# Mutating a minibinder against a periplasmic divalent cation tolerance protein

The target was the periplasmic divalent cation tolerance protein of *Myceligenerans xiligouense*.

Target sequence: MEGRADPGLVQVTSMFDDEAAALELAEGAVQARLAASAQVEGPITSVYRLEGEIHREREWRLVLKTRPALVDHLVLHVRALHTCDVPEIIVTPIVGAGIEYAAWATGGHDEPTRRTARSPGALS

Starting binder: SLERRARLVAQVILVVASINGKDEERLERFLARARRLAGEASEEFLDEIDDLPDIIDIDPDLLDRLKAKYRRLLRRIASGEGGDDGKRRRPR

The predicted pose of the binder on its target:
Amino acid sequence: MEGRADPGLVQVTSMFDDEAAALELAEGAVQARLAASAQVEGPITSVYRLEGEIHREREWRLVLKTRPALVDHLVLHVRALHTCDVPEIIVTPIVGAGIEYAAWATGGHDEPTRRTARSPGALS
Amino acid sequence: SLERRARLVAQVILVVASINGKDEERLERFLARARRLAGEASEEFLDEIDDLPDIIDIDPDLLDRLKAKYRRLLRRIASGEGGDDGKRRRPR
Repeated sequence: MEGRADPGLVQVTSMFDDEAAALELAEGAVQARLAASAQVEGPITSVYRLEGEIHREREWRLVLKTRPALVDHLVLHVRALHTCDVPEIIVTPIVGAGIEYAAWATGGHDEPTRRTARSPGALS
Repeated sequence: SLERRARLVAQVILVVASINGKDEERLERFLARARRLAGEASEEFLDEIDDLPDIIDIDPDLLDRLKAKYRRLLRRIASGEGGDDGKRRRPR
């Protein structure tokens, strides 16, 4: 049943060839309240074929969590501030998330207003 | 193009403002004035958003970075930089 629950979240990812650029965009998305959180993972190796040749590149992946209602705004933000003219931007559904995490990510990420009733002490 | 990228950055500034307004009436008046300028890739947009810190509640560093990005794009446009990449065709 958990796999069919809707946590109210989606994941948006994009790739960068520069860690600092990914971090800047990550911080900006969170500061703008367009994403609940952002991660920059890497370096990773991307392998692809272009014009008949296999290429290998070092990249960094930006991972953003947000509400579905903000996806179009978040994608615009990534497109506008990305270093590439045609950035890879992928939106992936999140089919499930822990209840406390989902509540934080969809409603409380800009201020910790009333989360004491669900504090770790109550659930540990 | 550089003009398109500048317009996208201006649109981002408007989106950020619409999400983070602290005064709905002032925000609506700002958005009404700024929308036209955002489409023009012009210095006048920068002047219009000078008062944004009084209207919205965001980290001032974020707004400064967005303004700086927009200003850099305007300078490149004014210098006649075409921005031809001539390099990798793979989206990143």

All structures and binding outcomes here are predictions drawn from modeled interfaces, not measurements.

## R65Q

Predicted affinity was lower for R65Q than for the starting binder, which stayed the working design. Arg65, on the binder's fourth helix, had lain against the target's Glu24, salt-bridging to it and hydrogen bonding to Gln31. The shorter, neutral glutamine only grazed Glu24, and the binder's Asp59 also lost its hydrogen bond to Gln31.

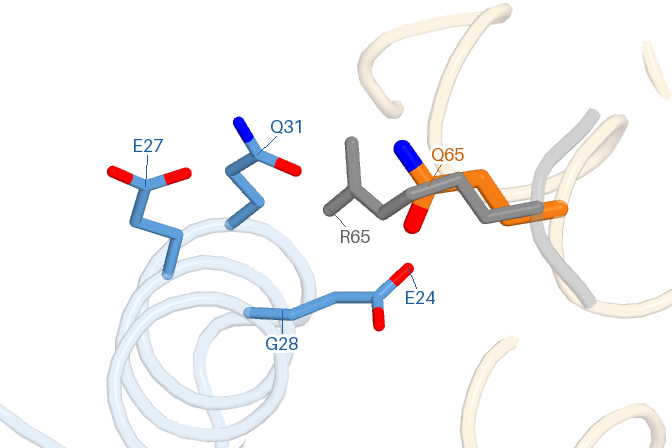
R65Q near Glu24 and Gln31, with the old side chain gray, the new one orange and target residues blue. Dashes in these pictures mark polar contacts in a single prediction; the text goes by what most predictions agree on, which may be fewer bonds.

## R65I

Isoleucine at the same position also lowered predicted affinity. It can form neither a salt bridge nor a side-chain hydrogen bond, and it made no lasting contact with the target. Together, the two mutants suggested that this site needs arginine's reach and positive charge, and Arg65 was retained.

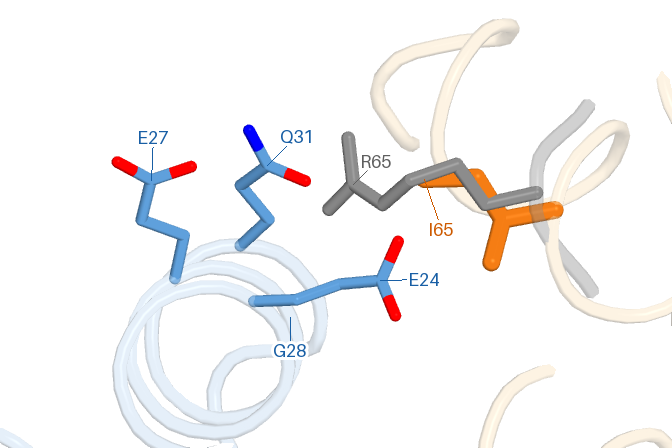
R65I beside the target's Glu24, Glu27, Gly28 and Gln31.

## P91S

P91S, in the binder's C-terminal tail, left predicted affinity about the same and was not kept. Proline had rested on the target's Val86, whereas serine found no stable partner. The pose shifted: binder Arg92 gained a salt bridge to target Glu88 but left Cys84, and binder Arg5 and Val9 lost target Asp85 and Ala80, respectively. These rearrangements appeared to matter little overall.

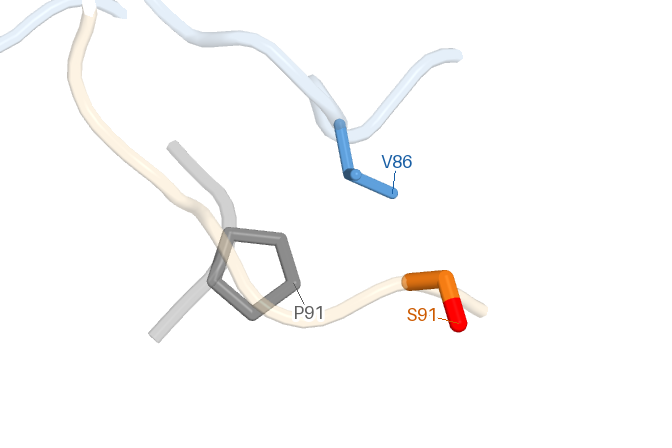
P91S near target Val86, with the old binder superimposed on the new pose.

## R4E

Reversing a charge on the first helix with R4E made no real difference to predicted affinity. The binder's Arg4 had sat close to the target's Arg79, a potentially repulsive pairing. Glutamate removed that pairing but formed no steady contact of its own, so the repulsion had probably been minor. Arg4 stayed.

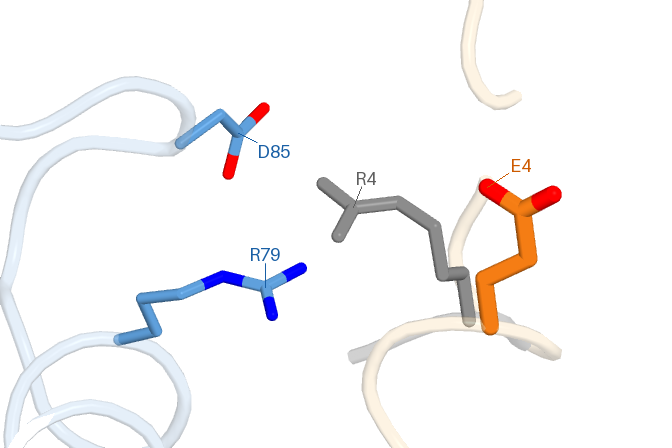
R4E with the target's Arg79 and Asp85.

## Q11E

The Q11E mutant matched the working design in predicted affinity and was set aside. Gln11, on the first helix, had just brushed the target's Leu76, and glutamate packed against it more fully. A leucine offers a carboxylate no polar partner, which may be why the closer contact brought no benefit.

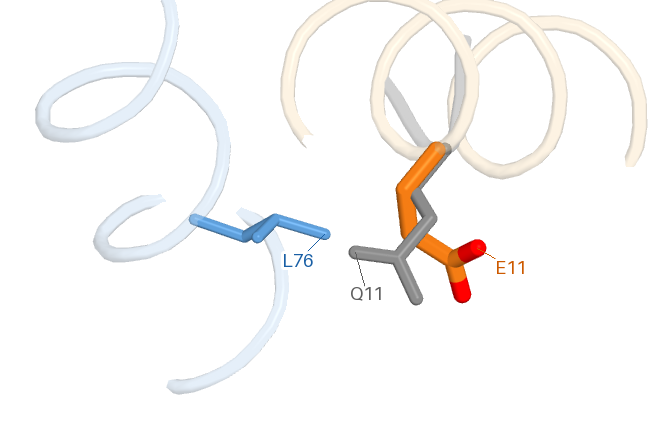
Q11E next to the target's Leu76.

## Q11K

With the opposite charge, Q11K, predicted affinity was again essentially unchanged. Lysine also settled against the target's Leu76, where glutamine had only skimmed it. The position seemed indifferent to charge, and the glutamine was left in place.

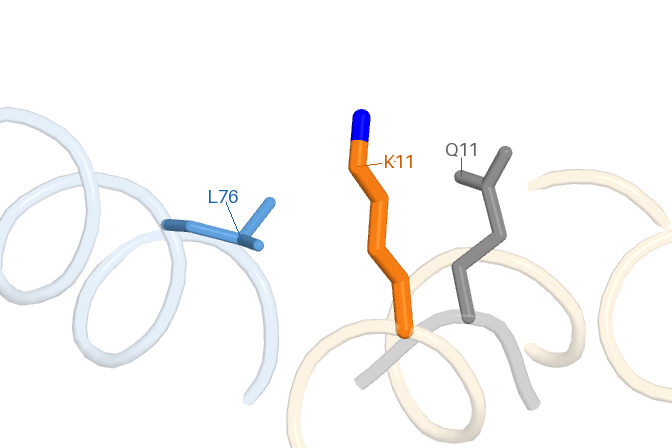
Q11K next to the target's Leu76.

## L66F

L66F on the fourth helix produced no appreciable change in predicted affinity. Leucine had packed against the target's Leu81, and phenylalanine kept that contact while reaching His77 as well. There was evidently room for a ring, but touching another residue did not itself improve the design, so Leu66 remained.

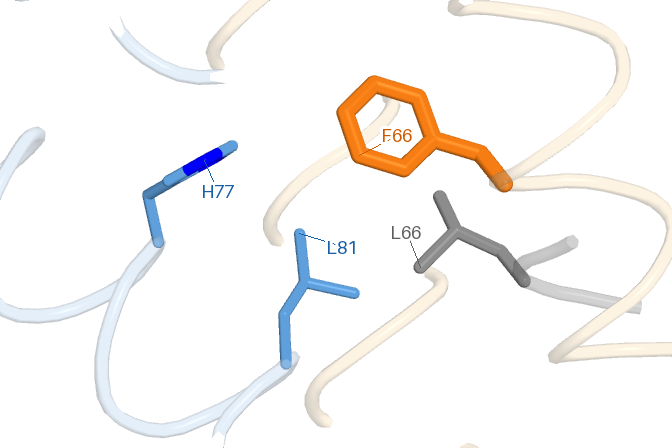
L66F against the target's His77 and Leu81.

## R92E

Predicted affinity held roughly level when R92E reversed the charge of the binder's last residue. Arginine had contacted the target's Met15, Phe16, Asp17 and Cys84 and formed salt bridges with Glu57 and Glu59, while its backbone hydrogen bonded to His82, Val86 and Glu88. Glutamate retained only a glancing contact with Cys84. Binder Arg90 also let go of target Tyr48 and Glu59, and binder Arg65 stopped packing on Glu24.

The contacts did not explain why so much could vanish at no clear cost. A flexible tail may look well anchored in a model while contributing little. The mutation was not adopted.

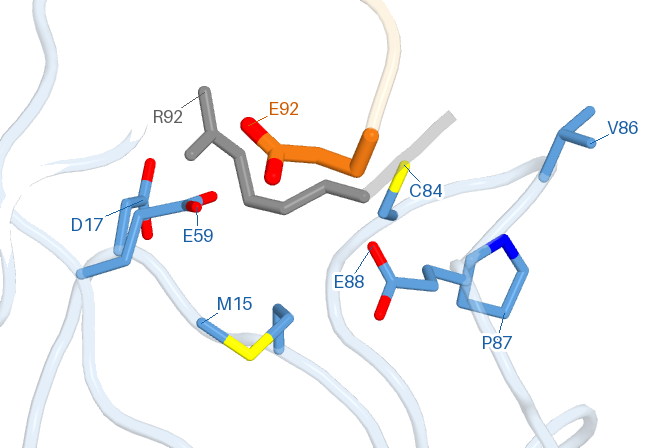
R92E among target residues including Met15, Asp17, Glu59, Cys84 and Glu88.

## L62D

L62D sent predicted affinity far lower and was discarded. Leu62, on the fourth helix, had covered the target's Gly28, Gln31 and Ala32. With aspartate, the binder could not be placed reliably on the target, so no new contacts could be read. Glycine and alanine leave a shallow, largely nonpolar surface, and burying a carboxylate there would probably cost it its water with little in return.

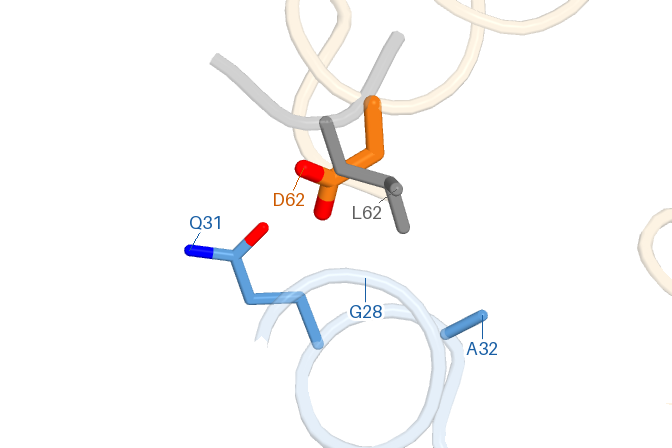
L62D with the target's Gly28, Gln31 and Ala32.

## L8I

Predicted affinity fell with L8I, conservative as the mutation was. Both side chains packed from the first helix onto the target's Ala80, so the contacts offered no explanation. Isoleucine branches nearer the backbone and may have suited the helix or the local surface less well. Leu8 was kept.

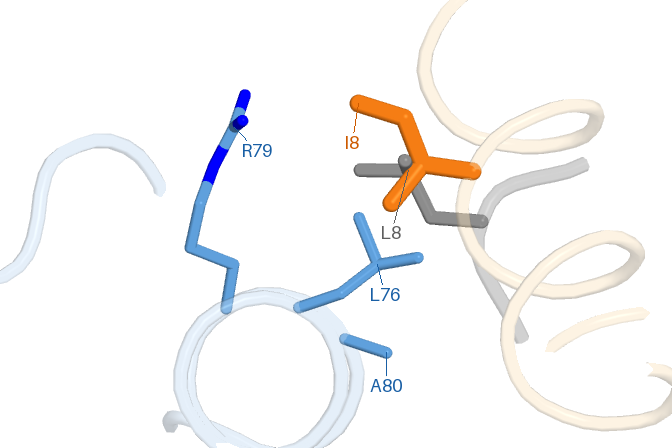
L8I facing the target's Leu76, Arg79 and Ala80.

## R90L

Back in the tail, R90L gave about the same predicted affinity as the working design and was not taken forward. Arginine had packed on the target's Tyr48 and paired with Glu59, while leucine made only faint contact with Leu50 and Val86. The pose moved, and binder Arg92 came away from target Cys84. Once more, a tail salt bridge looked dispensable.

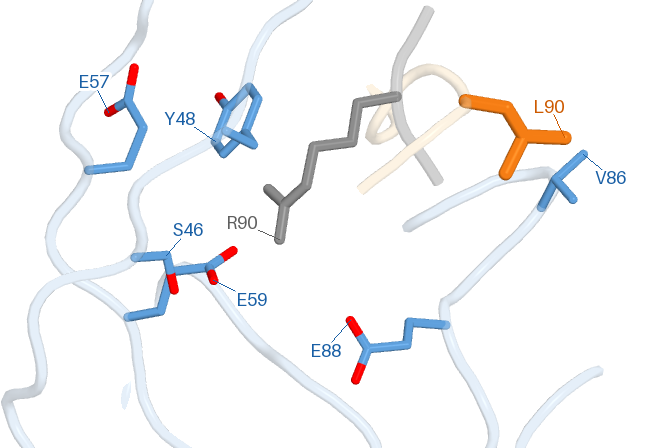
R90L near target residues including Tyr48, Glu57, Glu59 and Val86.

## L62Y

Predicted affinity was higher with L62Y, and this mutant became the working design. Tyrosine preserved leucine's packing on the target's Gly28, Gln31 and Ala32 and added a hydrogen bond to His77. Binder Ile58 came onto target Ala32, although binder Val9 and Arg65 lost their packing on Ala80 and Glu24, respectively.

Tyrosine probably suited the site because its ring could cover the shallow surface while its hydroxyl reached a polar partner. Aspartate had offered polarity without that nonpolar cover.

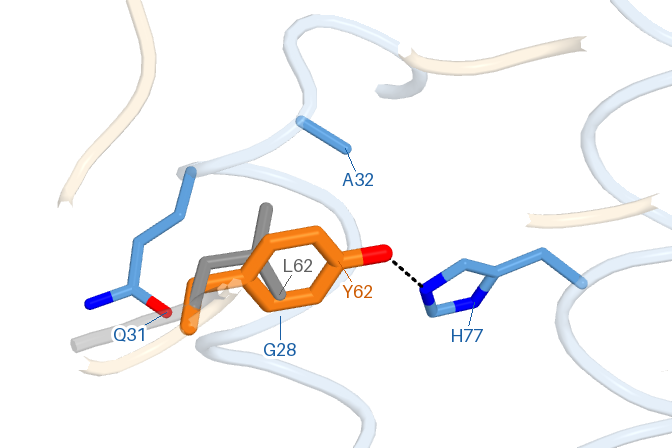
L62Y with the target's Gly28, Gln31, Ala32 and His77.

## K69H

On the new working design, K69H did not noticeably move predicted affinity. Lys69, on the fourth helix, had leaned on the target's Leu81, and histidine did likewise. The contact apparently did not depend on lysine's charge, and the mutation was not carried forward.

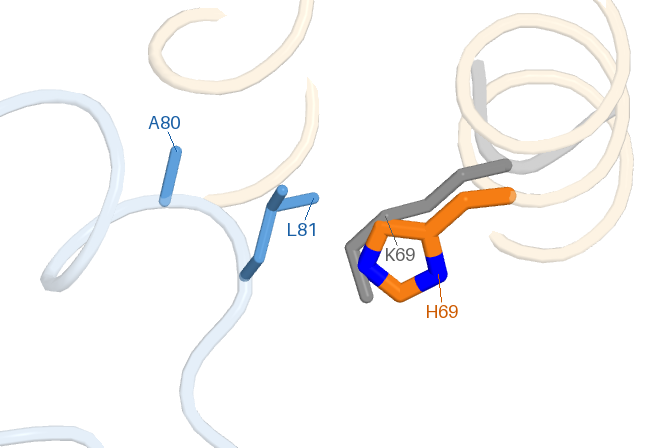
K69H beside the target's Ala80 and Leu81.

## V12L

V12L raised predicted affinity and joined L62Y in the working design. In that background Val12, on the first helix, had touched the target's Leu76 and His77. Leucine extended the packing to Ala80 and Leu81, while binder Val15 gained contact with Leu76 and binder Tyr62 packed onto His77. The longer side chain likely filled space that valine had left open between the two proteins. Leucine also generally favors a helix more than valine does.

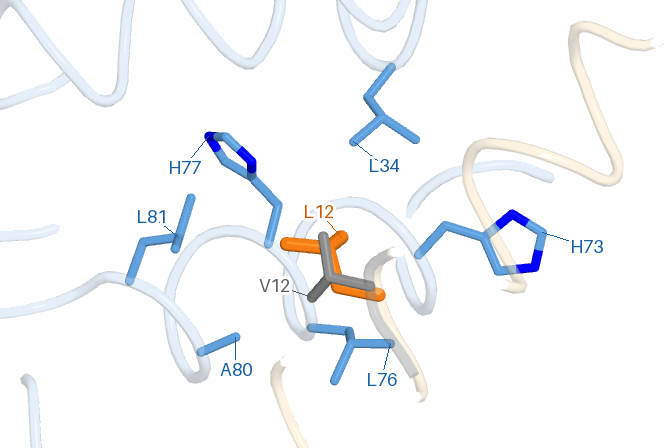
V12L among target residues including Leu76, His77, Ala80 and Leu81.

## V16W

A turn further along the helix, V16W had lower predicted affinity than the working design. Tryptophan kept valine's contact with the target's Ala32 and added His73, but the pose shifted. At one end of the helix, binder Ser1 and Arg4 gained hydrogen bonds to target Asp85, and binder Val9 returned to Ala80. At the other, binder Ile19 lost target Leu34, and binder Asn20 lost its hydrogen bonds to Arg33 and the Ala32 backbone.

The indole was probably too bulky, levering this end of the helix out of position. Val16 stayed.

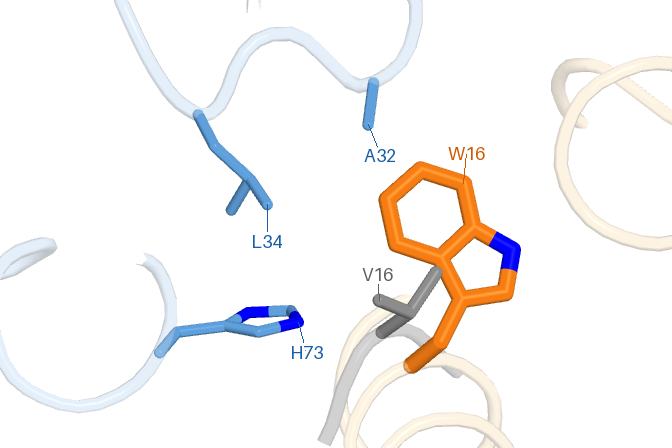
V16W with the target's Ala32, Leu34 and His73.

## I19Y

Predicted affinity also dropped for I19Y, near the end of the first helix, and it was passed over. Isoleucine had packed on the target's Leu34. Tyrosine instead lay against target Arg33 and Leu70 and hydrogen bonded to Arg67. These new interactions apparently did not make up for the lost aliphatic fit. Unlike Tyr62, this tyrosine gave up the original packing as it gained a hydrogen bond.

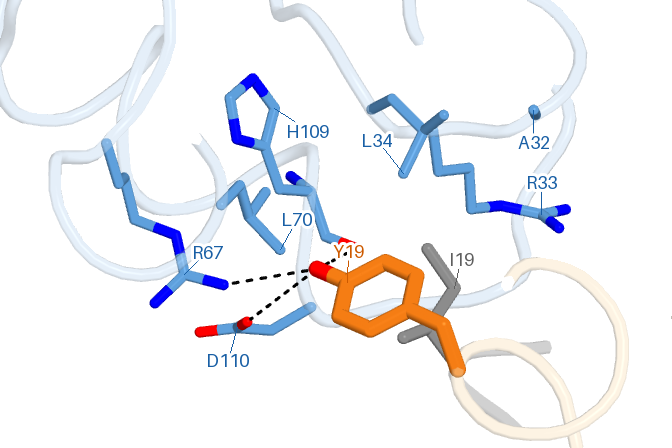
I19Y near target residues including Arg33, Leu34, Arg67 and Leu70.

## D85N

Neutralizing the binder's own Asp85 with D85N left predicted affinity much as it was. Neither side chain at this tail position held any contact with the target. Binder Ile19 slipped off target Leu34 at no evident cost, a caution against blaming that contact alone for the I19Y result. The working design was unchanged.

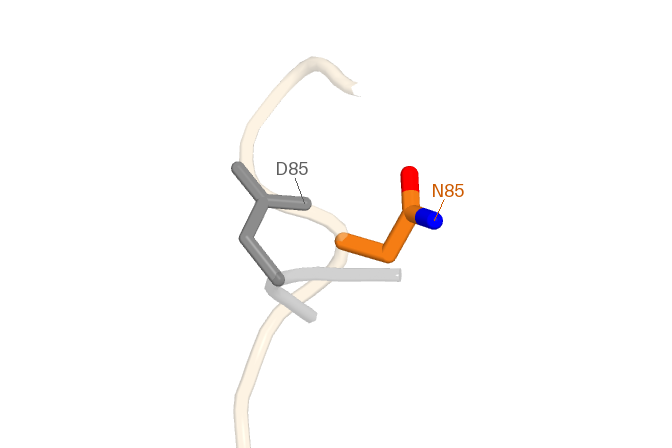
D85N, with the old binder superimposed on the new pose and no target residue near enough to draw.

## Q11E with Leu12 and Tyr62

Repeated in the current working design, Q11E again gave comparable predicted affinity and was not kept. Gln11 now already packed on the target's Leu76, and glutamate simply did the same.

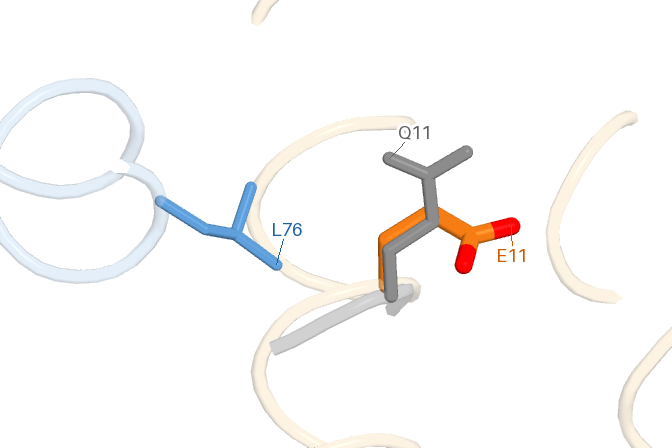
Q11E beside the target's Leu76.

## R88P

R88P had no clear effect on predicted affinity and was not adopted. The binder's Arg88 had made only marginal contact with the target's Asp85, and proline made none that persisted. Neither removing the charge nor constraining the backbone seemed to matter at this point in the tail.

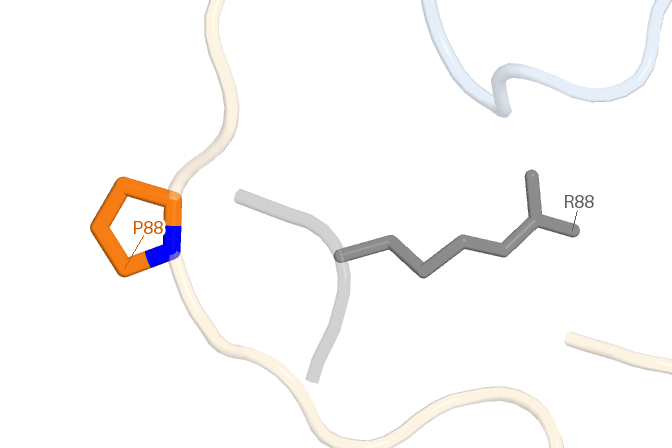
R88P, with the old binder superimposed on the new pose and no target residue near enough to draw.

## The resulting design

The best design carried L62Y and V12L. Its predicted affinity was far higher than that of the starting binder, and its interface was modeled with confidence.

Final binder: SLERRARLVAQLILVVASINGKDEERLERFLARARRLAGEASEEFLDEIDDLPDIIDIDPDYLDRLKAKYRRLLRRIASGEGGDDGKRRRPR

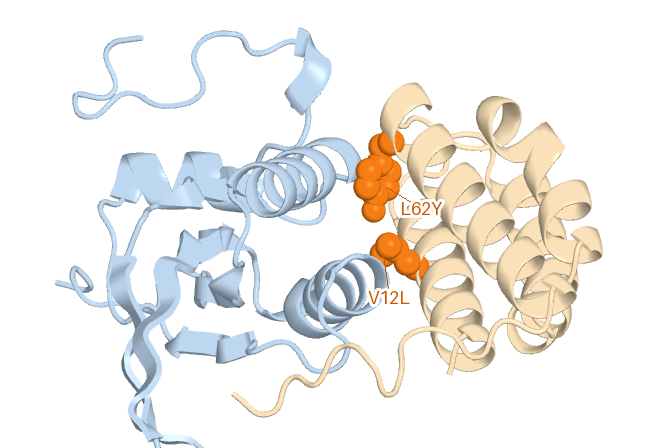
The final complex, with the target pale blue, the binder pale orange and the mutated side chains as orange spheres.

## What this target wants

The predictions favored nonpolar packing on two neighboring target helices, one bearing Gly28, Gln31 and Ala32 and the other Leu76, His77, Ala80 and Leu81. On the binder's first helix, that meant leucine at positions 8 and 12, compact valine at 16 and aliphatic isoleucine at 19. On the fourth, tyrosine at 62 covered the first patch and hydrogen bonded to His77 in the second.

Around this core, the models preferred arginine at binder position 65, reaching target Glu24 and Gln31. Binder Asn20 and Asp57 engaged target Arg33, binder Asp59 bonded to Gln31, and binder Arg5 paired with target Asp85, though none of these was tested by mutation.

Above all, the predictions argued against aspartate at binder position 62. They also disfavored shorter, neutral residues at 65, isoleucine at 8, and large aromatics at 16 and 19. Positions 4, 11, 66 and 69 and the tail tolerated the mutations tried but gained nothing from them. Predicted affinity rose where a larger side chain extended the core packing while preserving the contacts that position already made, although L66F showed that this did not guarantee a gain.